# Reshaping a minibinder against an ASCH domain protein

Our target was an ASCH domain-containing protein from Betaproteobacteria, possibly just one domain of it. The site was a patch of strands with aromatic and aliphatic side chains, bordered by acidic loops on one side and a basic loop on the other.

Here is the target: MSWKLALPLWIRRLTLGTARYRWERVEDTPDEPAPGVIYLIGDGPEAWSAAMVCPCGCEALVSLSLIPTDRPRWKASVSPAGEISLHPSVWRKRGCRSHYSVVRGKIVWARGRARAPD

And here is the 88-residue starting binder: MREEIEKLFEKFEEAVLNEDFKKAEEYLNKMGEIIVKHSGLKHAFLLLRNRGRKYARKRDKESYIELVEEFLEKLFEGRDDFDDLLQV

A model of the two together, with the target as the first chain:
């Protein structure tokens, strides 16, 4: 018997929310972005966007501006061990409304009392 | 500003229909310069351009034209839903 492909949201959220995220430099957003990967997008020496499949399990692609003059704007940094961080937090105002930071490859759900997005 | 962008869009559309994707992107970039100068939508424009390059590689003319047309419609309507993020 073959079980369905869709997992419950809480399992997807647990899996993605506890994974250690990797990063890849790419010129364009991938057609099928892999969960657990932060894509640093740019065709020159500097990336201008960071994109990732939302860690909450909603499957949305989140794109973050790295452009210094943009508002809102994020910075991506990579530790000597190759661990990616994004600053400041990501807070979606639509969709799942997830609120989190990426700290050395890990999702840190935002706030004094992190709650699963509704 | 709208009139200038609309003239460039007509040239962009003609270039896409003729499968001259180099020229199409040149016109798109000219539109982008105007858009970014007046609206500040640089990140959104660059995402648009990357998506357009994918359609150009597939020779999907209709999707390419529709992509840019819909972006311009949102721009001229004064929409602010080019992204959904808050920064904390």
């Amino acid at each position: 018997m073959s079980w369905k492909l869709a997992l419950p949201l809480w399992i997807r959220r647990l899996t993605l929310g506890t994974a250690r995220y990797r990063w890849e430099r790419v010129e364009d957003t991938p057609d099928e972005p892999a969960p657990g990967v932060i894509y640093l997008i740019g065709d020159g020496p500097e990336a201008w966007s960071a994109a990732m499949v939302c860690p909450c399990g909603c499957e949305a692609l989140v794109s973050l501006s790295l452009i210094p003059t943009d508002r809102p704007r994020w910075k991506a940094s990579v530790s000597p061990a190759g661990e990616i961080s994004l600053h400041p937090s990501v807070w979606r105002k639509r969709g799942c409304r997830s609120h989190y930071s990426v700290v050395r490859g890990k999702i840190v759900w935002a706030r004094g009392r992190a709650r699963a997005p509704d | 500003m709208r009139e200038e962008i609309e003239k460039l869009f007509e040239k962009f559309e003609e270039a896409v229909l003729n499968e001259d994707f180099k020229k199409a992107e040149e016109y798109l970039n000219k539109m982008g310069e105007i858009i970014v100068k007046h609206s500040g939508l640089k990140h959104a424009f660059l995402l648009l351009r990357n998506r357009g390059r994918k359609y150009a590689r597939k020779r999907d003319k209709e999707s390419y034209i529709e992509l840019v047309e819909e972006f311009l419609e949102k721009l001229f309507e004064g929409r602010d839903d080019f992204d959904d993020l808050l920064q904390v």

Every structure and outcome here came from computational prediction, not from measurement.

The binder's third helix lay across the target's W48 and S63–S65 and reached toward its acidic D28, D31 and D43. The binder's fifth helix and tail met the target's W91–R94. A script picked the changes, and each candidate was compared with the parent sequence, the best design up to that point.

## The acidic edge and the tail

We began with K54L. This binder lysine had made a salt bridge to the target's D31 and a hydrogen bond to the backbone of T29. The change was expected to hurt binding. Leucine only grazed D31, the pose shifted, and the binder's D84 lost its hold on the basic loop. In this parent, the lysine's polar contacts may have helped keep the binder in register.

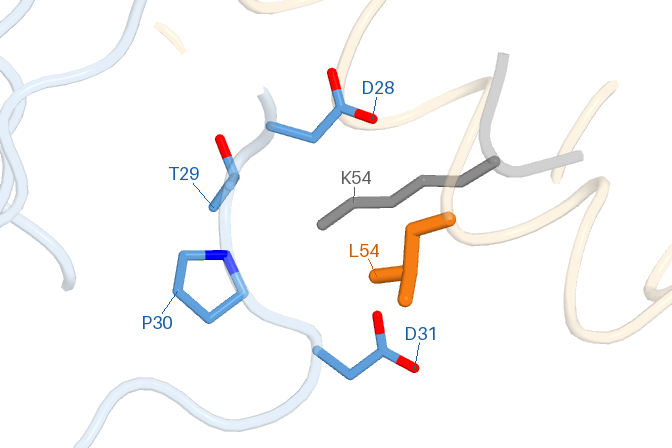
K54L beside target residues D28–D31, with the old side chain gray, the new one orange and the target's residues blue. Here and below, any dashes link polar atoms that lie close in one sampled model; the text counts only contacts that most of the models share.

Out on the tail, Q87F replaced a glutamine that rested against the target's P72. It was expected to make little difference. The phenylalanine found no lasting partner, so the P72 contact was probably worth little.

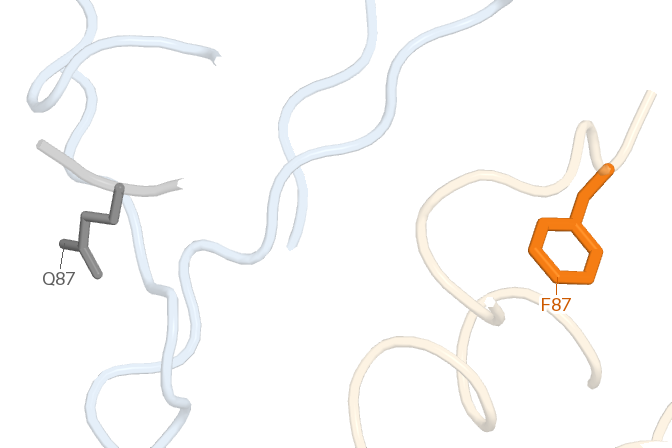
Q87F, with the old binder laid onto the new pose and no target residue near enough to draw.

Next door was L86Y. The leucine had lain against the target's W91 and K93, with a backbone hydrogen bond to W91. Predicted binding stayed about level. Tyrosine kept those contacts and also touched R92. A backbone bond needs no particular side chain, which may explain the tolerance.

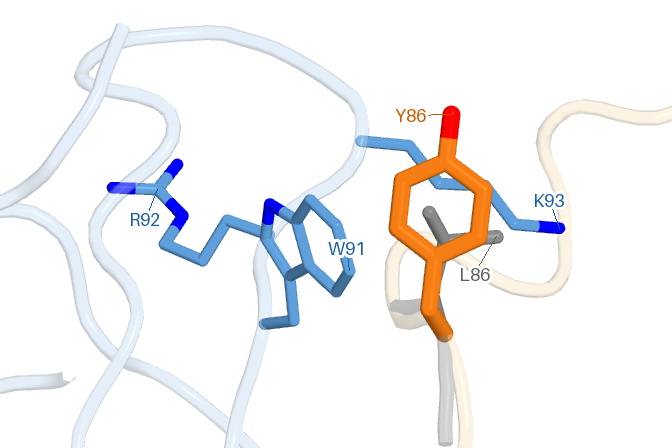
L86Y with the target's W91, R92 and K93.

## The strand face and its borders

Now consider K42A+L46V+L47E+D84F. The binder's K42 had touched the target's I67, both leucines had leaned on W48, and D84 had paired with R92. Together, these changes were expected to hurt severely. No reliable pose emerged, so there were no new contacts to read. A charge against W48, smaller side chains and a lost acid were all plausible causes, but none could be singled out.

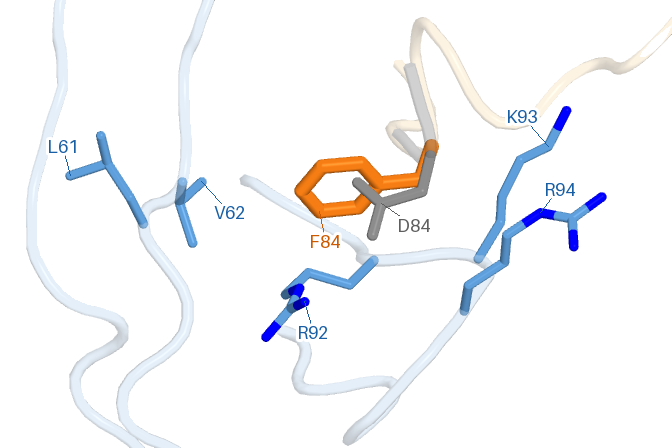
D84F with the target's L61, V62, R92, K93 and R94.

H43N+R57K+D80P+L86M also spanned the interface. The binder's H43 had nestled among the target's W48, S49 and S63–S65, hydrogen-bonding to S49. Its R57 and D80 had paired with the target's D28 and R94, and its L86 had met W91 and K93. The model expected this set to hurt badly. Methionine preserved the leucine's contacts, but the salt bridges at 57 and 80 disappeared, and asparagine held only S49 and S65. Losing the histidine's broad fit was one possible cause.

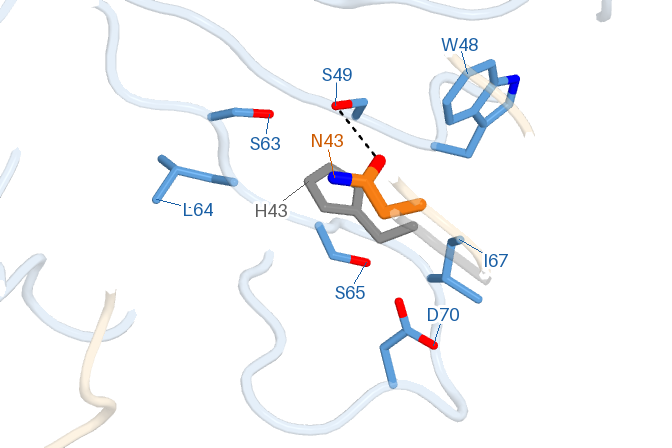
H43N amid the target's W48, S49, S63–S65, I67 and D70.

What about L47F alone, where leucine sat on the target's W48 and S63? The prediction barely moved. Phenylalanine kept both partners and extended to I41 and S49. There was evidently room for a larger hydrophobic group, but the extra contact brought no clear gain.

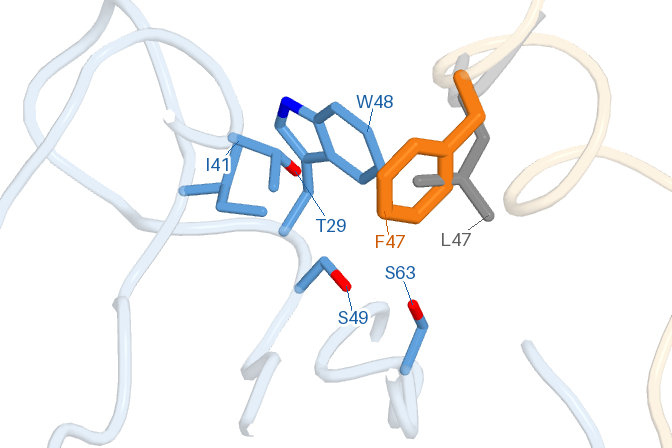
L47F with the target's T29, I41, W48, S49 and S63.

Then came L46I+R53Y+L85I+Q87M. The binder's L46 had touched the target's W48, R53 had paired with D43, L85 had tucked against V62, L64, W74 and R92, and Q87 had met P72. This combination was expected to hurt. Isoleucine at 46 still reached W48, but the other new residues made no stable contact. The missing salt bridge or the poor fit of a branched isoleucine at 85 could have been responsible.

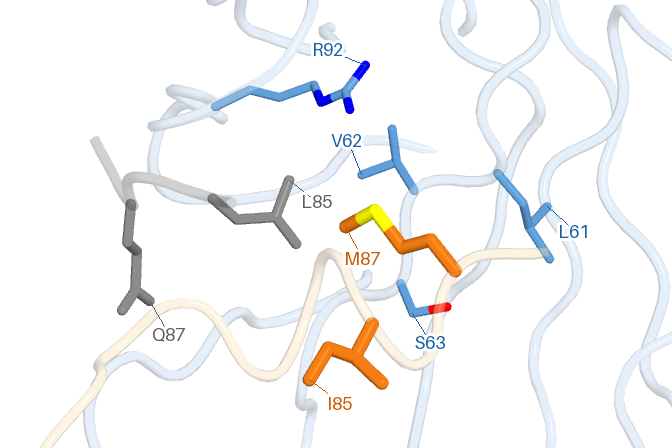
L85I and Q87M near the target's L61–S63 and R92, with the old binder laid onto the new pose.

## The charged loops and outer contacts

With K54Y, we returned to the lysine that bonded to the target's T29 and D31. Here the change was expected to hurt a great deal. Tyrosine lay against D31 without either polar interaction. The pose moved, the binder's D84 let go of R92 and K93, and its L85 left L64. As with leucine, a local loss seemed to spread across the interface, perhaps made worse by the bulky ring.

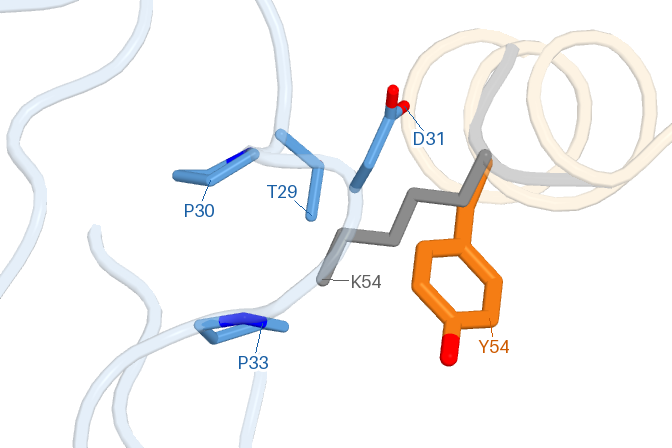
K54Y near the target's T29–D31 and P33, with the old binder laid onto the new pose.

One helical turn along, R57K on its own exchanged the arginine that paired with the target's D28. It was expected neither to help nor to hurt. Lysine kept the charge but formed no persistent contact, which suggested that this salt bridge was dispensable.

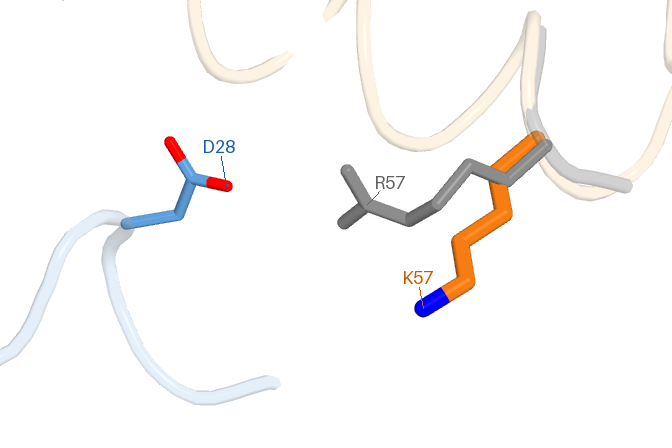
R57K and the target's D28.

R53A+K54L+R57D+L86N replaced the binder's basic partners for the target's D43, D31 and D28, along with the leucine on W91 and K93. This candidate was expected to hurt binding. Positions 53 and 57 lost contact, leucine at 54 merely rested on D31, and asparagine retained the contacts at 86. Stripping positive charge from beside an acidic surface was a likely cause, though K54L had been unfavorable even alone.

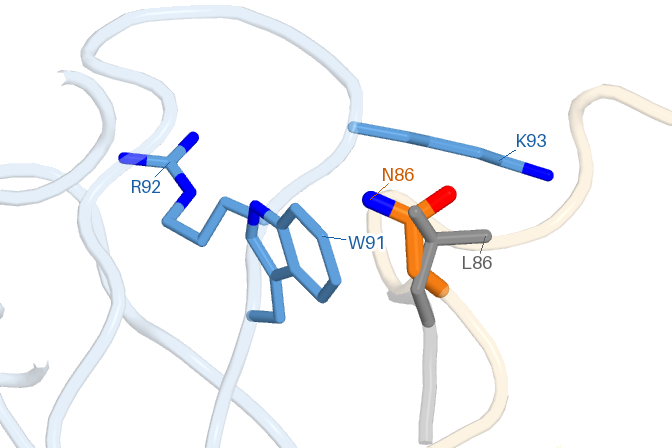
L86N with the target's W91, R92 and K93.

At the near end of the third helix, K42R altered the lysine lying against the target's I67. Expected binding was essentially unchanged. Arginine touched the same residue, probably because either side chain offered a nonpolar stem for the isoleucine.

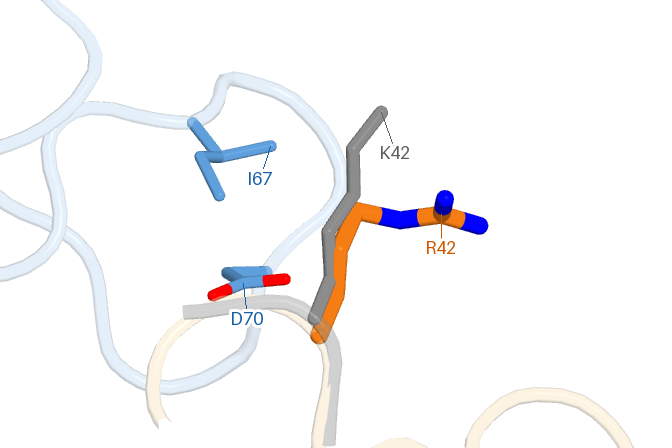
K42R beside the target's I67 and D70.

At the tip of the tail, V88Y replaced a valine that leaned on the target's W91. This was expected to leave binding much as it was. Tyrosine just brushed E59 and L61, the pose shifted, and the binder's D84 lost its bonds to R92 and K93. The contacts did not explain why those losses cost so little here.

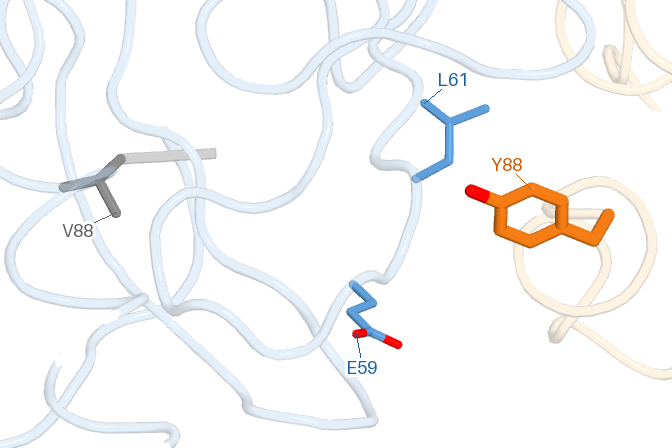
V88Y near the target's E59 and L61, with the old binder laid onto the new pose.

## Polar side chains around W48 and R92

N50S shortened a binder residue that hydrogen-bonded to the target's D28 and touched W48. The change was expected to help, and this candidate became the parent sequence. Serine kept both partners, fitted against D28 and added hydrogen bonds to T29, including its backbone. The binder's R57 also gained a salt bridge to D31. A compact hydroxyl side chain probably suited this space better than the longer amide.

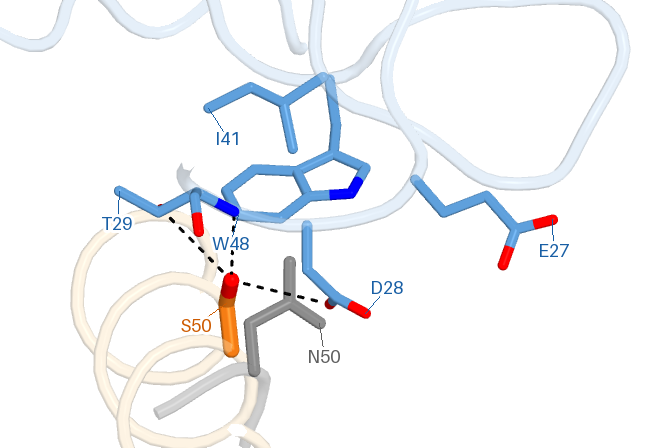
N50S with the target's E27, D28, T29, I41 and W48.

On that new parent, H43Q changed the histidine seated among the target's W48, S49 and S63–S65. It was expected to hurt, and by a wide margin. Glutamine kept the S49 hydrogen bond and added bonds to S65 and D70, yet it no longer lay against S63 or L64. Asparagine had lost those same partners. The likely lesson was that the flat ring filled this spot in a way extra hydrogen bonds could not replace.

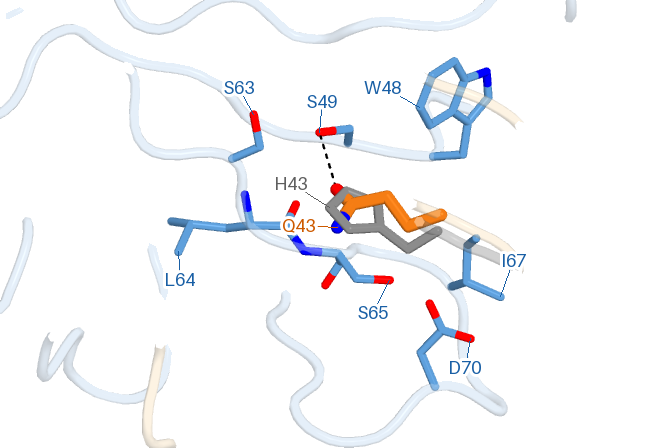
H43Q amid the target's W48, S49, S63–S65, I67 and D70.

Across the interface, D84N removed the charge from the aspartate that paired with the target's R92 and also met K93 and R94. The model expected that to hurt. Asparagine kept the backbone bond to K93 and bonded to the backbone of R94, but the salt bridge was gone. Negative charge near this basic loop probably mattered, even though the V88Y candidate had managed without that particular bridge.

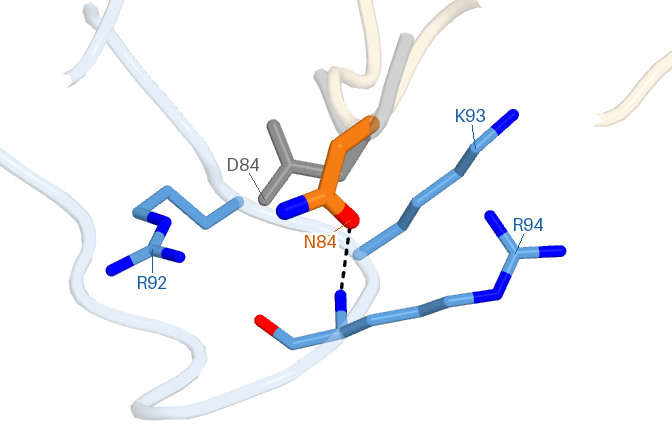
D84N with the target's R92, K93 and R94.

## Both flanks of the site

Take K42L+K54L+D83E+L86F. In the parent sequence, the binder's K42 touched the target's I67, and K54 now only rested against D31. Its D83 made a backbone hydrogen bond to R94, while L86 met W91 and K93. These changes were expected to help, and all were carried forward into a new parent sequence.

The pose shifted. The leucines kept I67 and D31 as partners, glutamate formed a salt bridge to R92, and phenylalanine only skimmed L61. The binder's K58 took over the D31 salt bridge from R57, and its D80 and D81 engaged R94. Why was K54L tolerated now? Perhaps because the lysine had already lost its polar bonds, and neighbors could serve the acidic loop. No single change could take the credit.

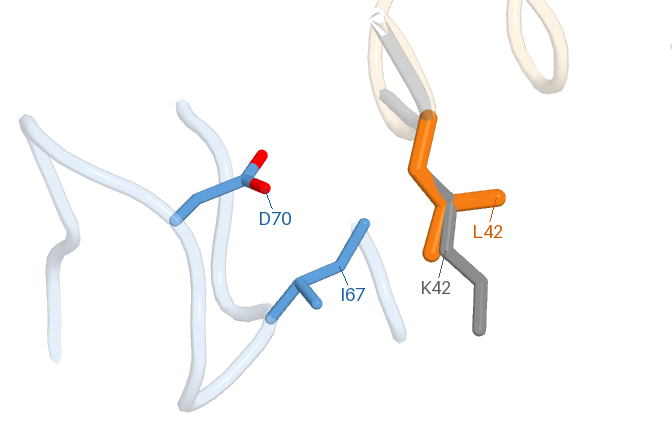
K42L beside the target's I67 and D70.

L54R then put a positive charge where leucine rested on the target's D31. It was expected to have no appreciable effect, so the parent sequence stayed. Arginine made a salt bridge to D31 and hydrogen bonds to the backbones of P30 and D31, and the binder's R57 paired with D31 again. With K58 already serving that acid in the parent, more partners may have been redundant.

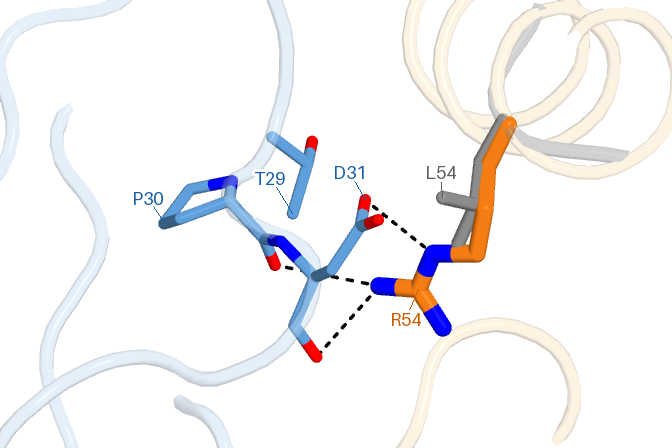
L54R with the target's T29, P30 and D31.

## The assembled interface

The best design overall carried K42L+N50S+K54L+D83E+L86F. Its predicted binding was far better than that of the starting binder, and its modelled interface was confident.

Its sequence was: MREEIEKLFEKFEEAVLNEDFKKAEEYLNKMGEIIVKHSGLLHAFLLLRSRGRLYARKRDKESYIELVEEFLEKLFEGRDDFEDLFQV

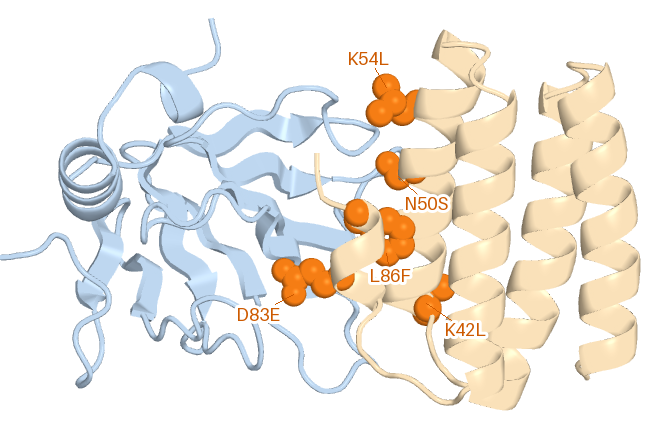
The whole final complex, with the target pale blue, the binder pale orange and the side chains that differ from the start as orange spheres.

So what did this target want? At the center, the predictions favored histidine at binder position 43, filling the space by the target's W48 and S63–S65 while bonding to S49. They favored a small hydroxyl, serine, at 50 beside the target's D28 and T29. Hydrophobic side chains at 46 and 47 covered W48, and a nonpolar stem at 42 met I67.

On the flanks, the predictions favored complementary charge. The binder's R53 and K58 faced the acidic loops, and its D80 and E83 faced the target's R94 and R92. Which position supplied the charge could vary with the pose, while the binder's tail at 86–88 tolerated aromatic replacements without clear benefit.

They disfavored an amide in place of the binder's H43, neutralizing D84 while it paired with the target's R92, and removing K54 while it anchored the acidic loop. Added contacts alone were no guarantee of better predicted binding.